# Designing a nanobody against a thymidylate kinase-like protein

The target is a thymidylate kinase-like domain-containing protein from Micrococcaceae, possibly just one domain of it. The site spans a helical stretch from Asn174 to His183, the loop residues Lys184 and Trp185, and the strand residues Asp146 and Val187.

Target sequence: MITTEITQRPVHHPKALRFSGTLIVLGIDGSGKSTAVAALVHALKQEDVLAQRVANPAARKWLNHRVANSRFEISRATQDGIESIFRLFNVARNTIKASLFSGVTVMDRHVACQLALRQVRGLPQGRFFLWLALACAKDADVVVLDVGADTAYSRIQQRGEDTETKEFLEASRNAYLEMAARHKWTVISSAQRVDGVVDELLAVLDK

The binder is a 112-residue nanobody, numbered sequentially along the chain rather than by an antibody scheme.

Starting sequence: EVQLVESGGGLVQAGGSLRLSCVASGITLSNRTMAWYRQPPGNERDWVATIIDETTSYADSVKGRFTVSRDNAKNTLYLQMNSLEPEDTATYYCWDLYLNIWGQGTLVTVSS

Backbone model:
């Protein structure tokens, strides 16, 4: 019976999780993206899965602050150009880092974030930039974390961050969801507890 | 068990109209982001339209002719297709972005 009890209780297998690959996490400010990404990496490490988190910033908040405090005006197209250069450099660096990493790389933002900003700003997407965004994400799993714009706005206001309007959040949310629909990216509701979001993110990796 | 069931397809002459329906069970469609896709014979699935809450967007090829809407009381997503062209011939699918599930599709054939 002792031997039978051991054979009746199956040995836990660390299984069904990918041991390598890239997960790209997109979403508006206030969607809980940073919290979910941090929690996911933590959960992977608890399962003895090698995991790293990398970010692909465009320096948008820094640039917005500099423009707001200066006497000169720059066009939205010029601001987009500067942001695109920062974003592409970081994505290229982190794509190489991910290709050399034997575990899971979780990317906080990607080139697609600049496509969403272009849509919100009324700027052309750019056929080359669109091609590049899709090519860089080709072998990755792309997820959009979604929450209603009102909820995201409330979360930002609660944190004392007053850098984005509700209208901007709504337009950005629509841009991300439209891209997800066009490119068949997974959408996960972040109106739930972070544990639920992490469970869904793990399911994306476990395909 | 979550299911999406498309209906309303059929044969129609060019210039005609059809209204497709997608009935959901196991989930509530209100406030969800849903999309319509179509797969022309021998081709990959193409995006047609998206509804995000009350905001809609359309592929350039169907803009002005197709309208997506939903009826929360009936838990149903609609695609109204007007001024149909032979190029609109395809199997039409509704798609739930959150669960990444598809319906079985409904065939639309537009004759010259």

All structures and outcomes here are computed, and none has been confirmed by experiment.

At the start, the binder's CDR2 faces the target helix, while CDR3 reaches the strands. Binder framework residues Tyr37, Trp47 and Trp102 lie against the target's Ala181, Arg182 and Lys184. Every mutation is in the binder, and each variant is built on, and compared with, the best design so far.

## CDR2 on the helix, CDR3 at the strand

The first variant, I52H+L97F, ranks far worse than the start. Binder Ile52 originally rests against target Asn174 and Leu177. Binder Leu97 touches target Ala180, Ala181 and Val187, and shares a backbone hydrogen bond with Val187. The variant cannot be placed reliably on the target. Rigid rings may fit poorly where aliphatic chains sat, but either mutation could be responsible.

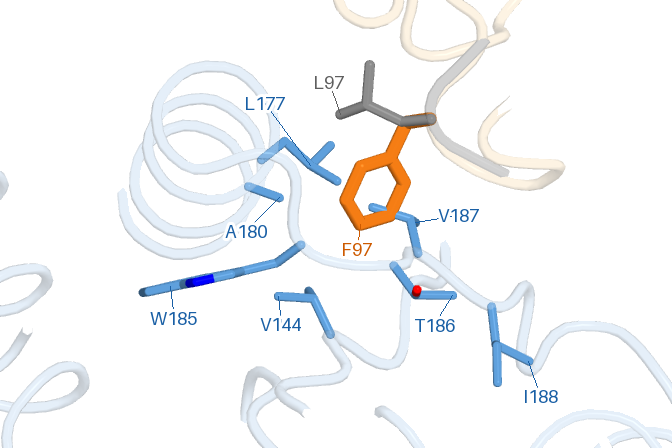
L97F laid onto the earlier pose near target Leu177, Ala180 and Val187, with the old side chain gray, the new one orange and target residues blue. These views use one predicted model apiece and draw its polar contacts as dashes; the text follows the consensus of the predictions, so the two can differ.

With I52L+L97V, predicted binding is essentially unchanged. Binder Leu52 keeps the partners of isoleucine, while the shorter Val97 holds target Ala181 and Val187 but loses Ala180 and the backbone hydrogen bond. Elsewhere, binder Ser57 gains a hydrogen bond to target Glu178, and binder Asp53 loses its salt bridge to target Arg173. These aliphatic swaps seem tolerated together, but the starting design stays.

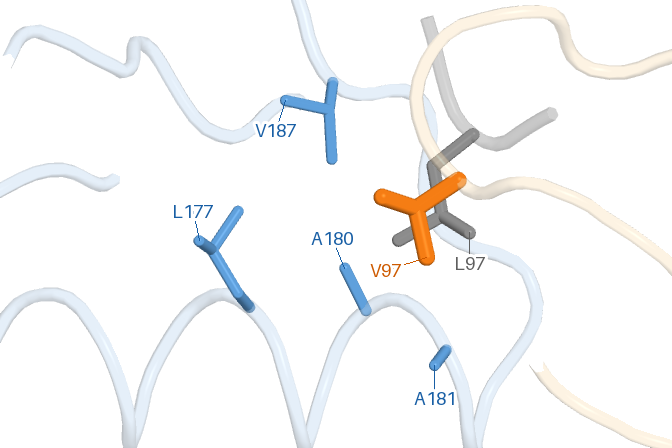
L97V beside target Leu177, Ala180, Ala181 and Val187.

## The surface between Leu177 and Asp146

T33V, in CDR1, gives a predicted gain. Binder Thr33 only grazes target Leu177, whereas valine settles against it. Valine has nearly the shape of threonine, with a methyl in place of the hydroxyl, so it probably offers the leucine a better nonpolar partner without added bulk. Although binder Tyr37 loses its hydrogen bond to the backbone of target Arg182, this becomes the best design so far.

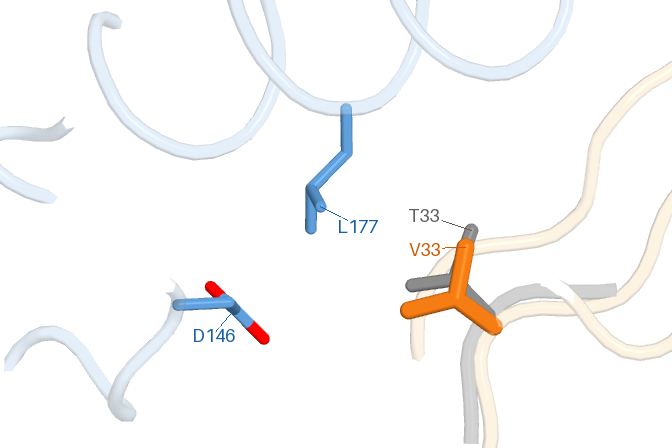
T33V with target Leu177 and Asp146.

Y98H, in CDR3, ranks higher and is carried forward. Binder Tyr98 hydrogen-bonds to target Asp146 and lies along Val187, Ile188 and Ser189. Histidine gives up Ile188 but keeps the rest, suggesting that a smaller ring can serve the aspartate with a more comfortable fit. Other shifts may contribute: binder Tyr37 regains its bond to target Arg182, binder Thr55 gains one to target Asn174, and the backbone of binder Arg45 loses one to target Lys184.

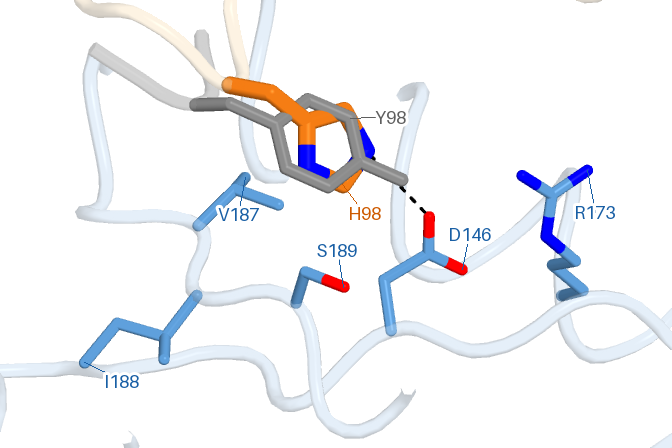
Y98H among target Asp146, Val187, Ile188 and Ser189.

## The helix from Glu170 to Ala181

T55N brings a large predicted loss. The hydroxyl of binder Thr55, in CDR2, hydrogen-bonds to target Asn174, while asparagine merely brushes Glu170 and Asn174. Both side chains are polar, but the amide has a different reach and geometry, which may keep it from standing in for the hydroxyl.

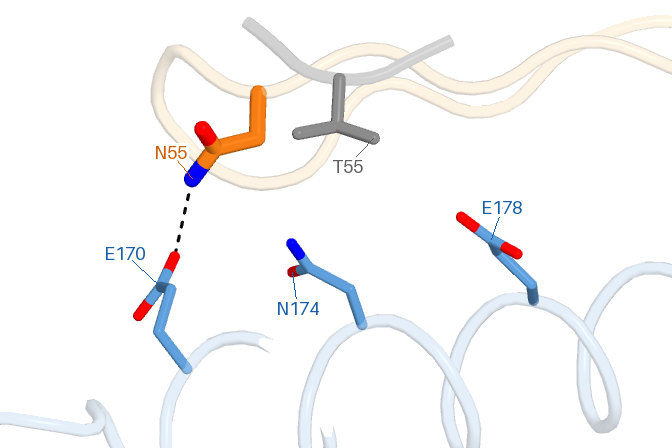
T55N near target Glu170, Asn174 and Glu178.

D53S+L97V is a better predicted binder, and both mutations are kept. Binder Asp53 forms a salt bridge with target Arg173 but also sits near the like-charged Glu170. Serine makes no lasting contact, so it removes attraction and repulsion alike. Binder Val97 touches target Ala181 and Val187, as leucine does by this stage. Nearby, binder Ser57 gains a hydrogen bond to target Glu178, Thr55 loses its bond to target Asn174, and His98 trades target Ser189 for Leu177. Relief of repulsion is a plausible cause, but neither mutation is tested alone.

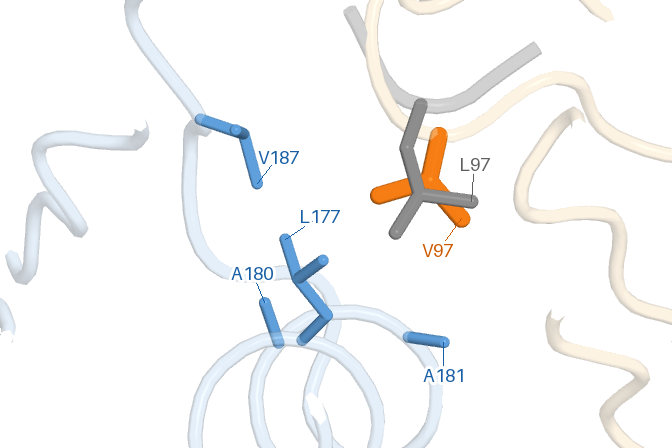
L97V with target Leu177, Ala180, Ala181 and Val187.

T50M+I52E ranks far lower. Binder Thr50 sits against target Ala181, and binder Ile52 now covers target Asn174, Leu177 and Glu178. The variant has no dependable modelled position. Glutamate would bring a negative charge beside a leucine and another glutamate, and methionine might crowd the alanine, but their effects cannot be separated.

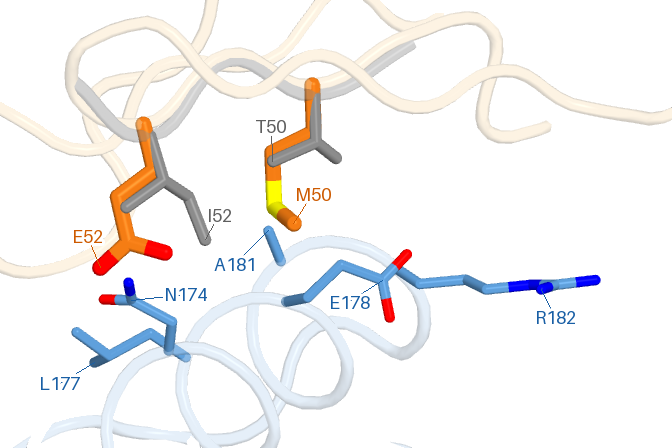
T50M+I52E laid onto the earlier pose, facing target Asn174, Leu177, Glu178 and Ala181.

## Around Glu178

Predicted binding is reduced by S57A. Binder Ser57, in CDR2, touches target Glu178 and hydrogen-bonds to it, whereas alanine has no steady partner. Since the mutation removes only the hydroxyl, that bond probably matters.

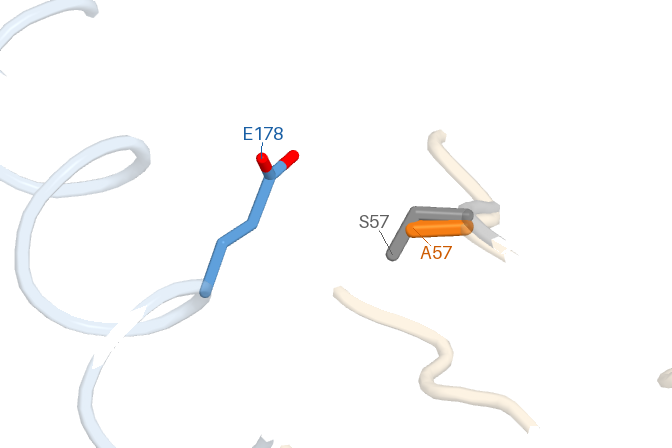
S57A opposite target Glu178.

I52V ranks about the same, so isoleucine stays. One carbon shorter, binder Val52 still meets target Asn174 and Glu178 but no longer reaches Leu177. That contact appears dispensable here, perhaps because binder Val33 and His98 also cover the leucine.

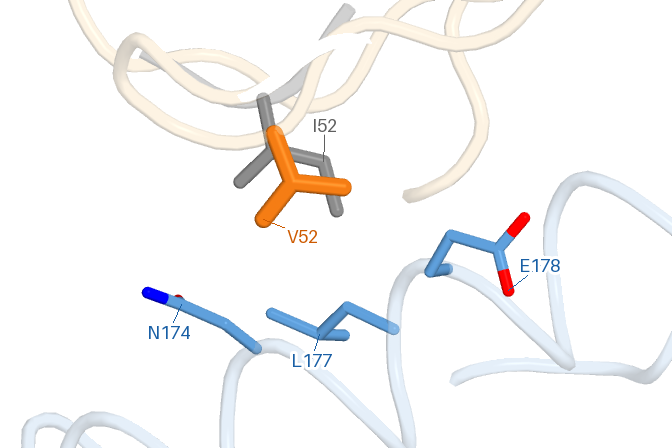
I52V against target Asn174, Leu177 and Glu178.

S57P is a much poorer predicted binder. Proline remains in contact with target Glu178 but cannot donate the hydrogen bond that binder Ser57 provides. It also restricts the backbone, which may explain why it costs more than alanine.

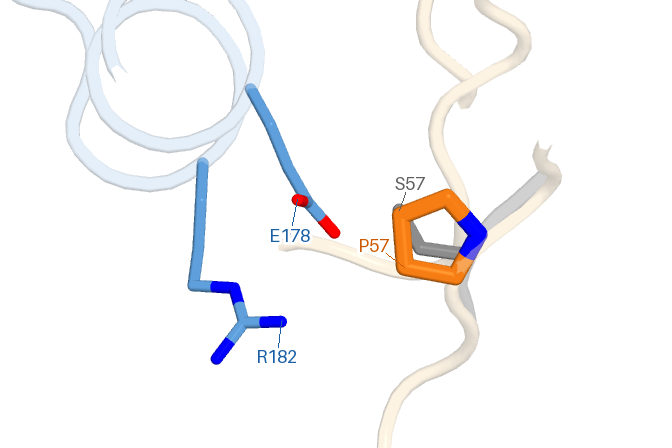
S57P near target Glu178 and Arg182.

## Across Asp146, Leu177 and Val187

H98N causes a large predicted loss. Binder His98 hydrogen-bonds to target Asp146 while resting against Leu177 and Val187. Asparagine only skims Asp146 and Val187, and neighboring binder Val97 loses its contact with Val187 too. An amide can donate hydrogen bonds, but it seems to lack the reach and flat surface of the ring.

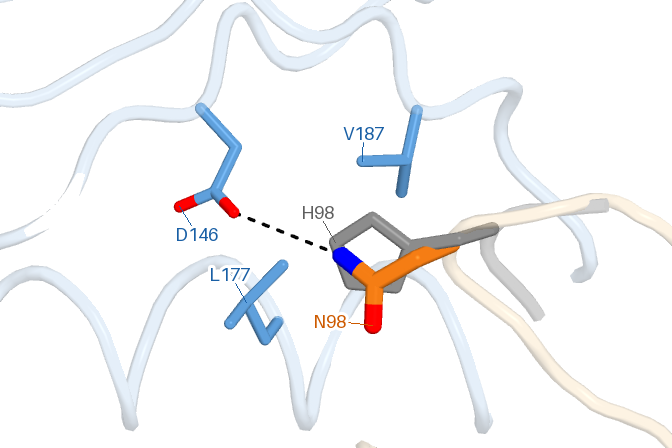
H98N between target Asp146, Leu177 and Val187.

V33I ranks much worse. Like valine, binder Ile33 lies against target Leu177, and binder His98 even adds close contact with target Asp146. The contacts do not explain the drop, though there may be too little room for an extra carbon.

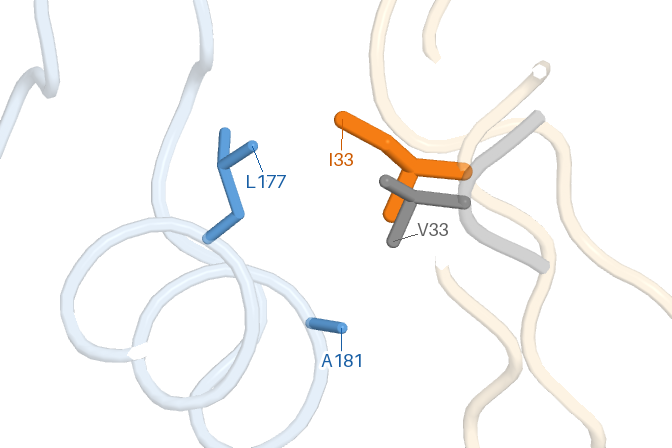
V33I beside target Leu177 and Ala181.

With V33F+S57T, predicted binding is sharply reduced. Binder Val33 contacts target Leu177 and binder Ser57 bonds to target Glu178, but the variant finds no convincing placement. A phenyl ring at position 33 would fit the idea of crowding. Threonine keeps a hydroxyl at position 57, yet its extra methyl could also be at fault.

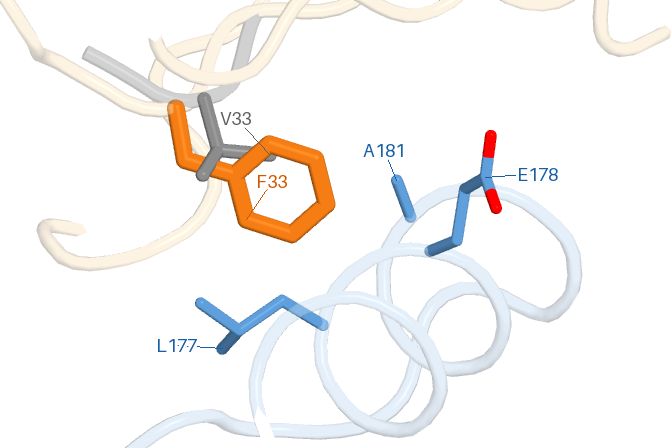
V33F with target Leu177, Glu178 and Ala181.

I52A ranks far lower. Binder Ile52 spans target Asn174, Leu177 and Glu178, and alanine stays in touch with none of them. A new hydrogen bond from binder Thr55 to target Glu178 does not compensate. Taken with the valine result, this suggests that position 52 needs enough nonpolar bulk to reach the helix.

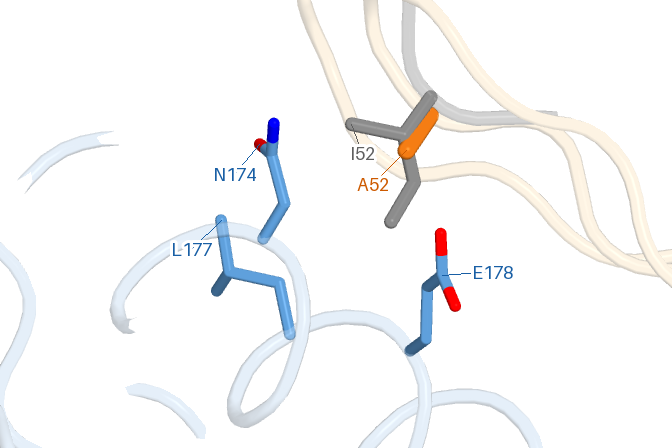
I52A facing target Asn174, Leu177 and Glu178.

For V97Q, the result is a large predicted loss. Binder Val97 nestles against target Ala181 and Val187, while the glutamine variant cannot be positioned with any certainty. A longer, polar side chain probably suits this hydrophobic patch badly, since burying an amide without partners is costly.

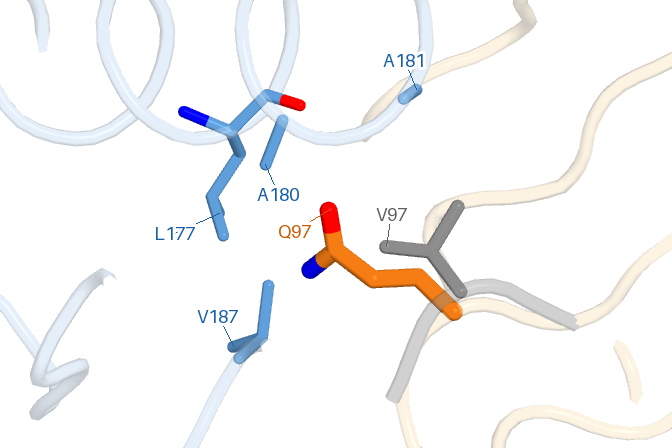
V97Q laid onto the earlier pose among target Leu177, Ala180, Ala181 and Val187.

H98Y, which restores the original residue, ranks worse. Binder Tyr98 keeps the hydrogen bond to target Asp146 and the contact with Val187, but it touches Ser189 instead of Leu177. Histidine thus ranks above tyrosine in both backgrounds, perhaps because its compact ring fits better.

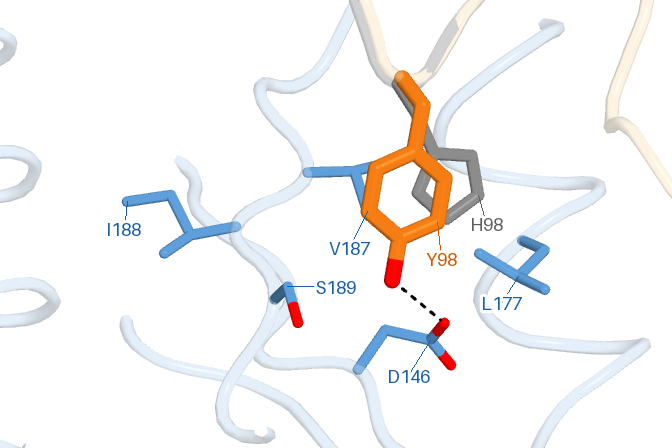
H98Y with target Asp146, Leu177, Val187 and Ser189.

## The complete interface

The best design overall carries T33V+D53S+L97V+Y98H. It ranks far higher than the start, and its interface is predicted with confidence.

Final sequence: EVQLVESGGGLVQAGGSLRLSCVASGITLSNRVMAWYRQPPGNERDWVATIISETTSYADSVKGRFTVSRDNAKNTLYLQMNSLEPEDTATYYCWDVHLNIWGQGTLVTVSS

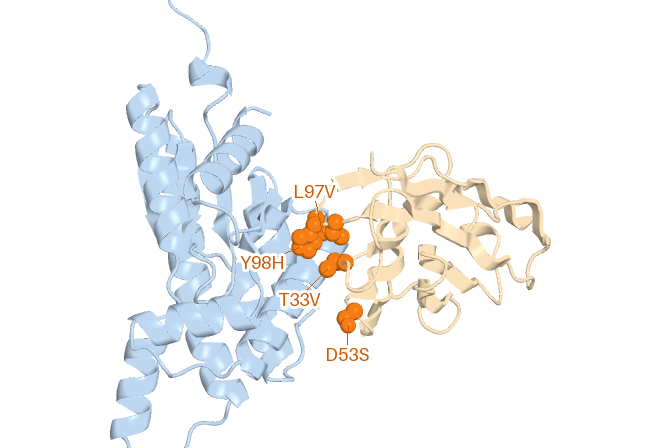
The whole final complex, with the target pale blue, the binder pale orange and the side chains that differ from the start as orange spheres.

The predictions favor compact nonpolar side chains against the target's Leu177, Ala181 and Val187. That means valine at binder position 33, valine or leucine at 97, and isoleucine or valine at 52, where leucine is also tolerated in a paired change. The binder's Tyr37, Trp47, Trp95 and Trp102 support the interface around target Ala181, Arg182 and Lys184, though they are never varied.

The target's acidic residues appear to want well-placed hydrogen-bond donors: binder His98 for Asp146 and Ser57 for Glu178. Threonine is preferred to asparagine at binder position 55, and neutral Ser53 is favored alongside Val97.

The predictions argue against enlarging binder position 33, shrinking 52 to alanine, removing the hydroxyl at 57, replacing the ring at 98 with an amide, or putting glutamine at 97. Rings at 52 and 97, and methionine at 50 with glutamate at 52, are also disfavored, though only as pairs.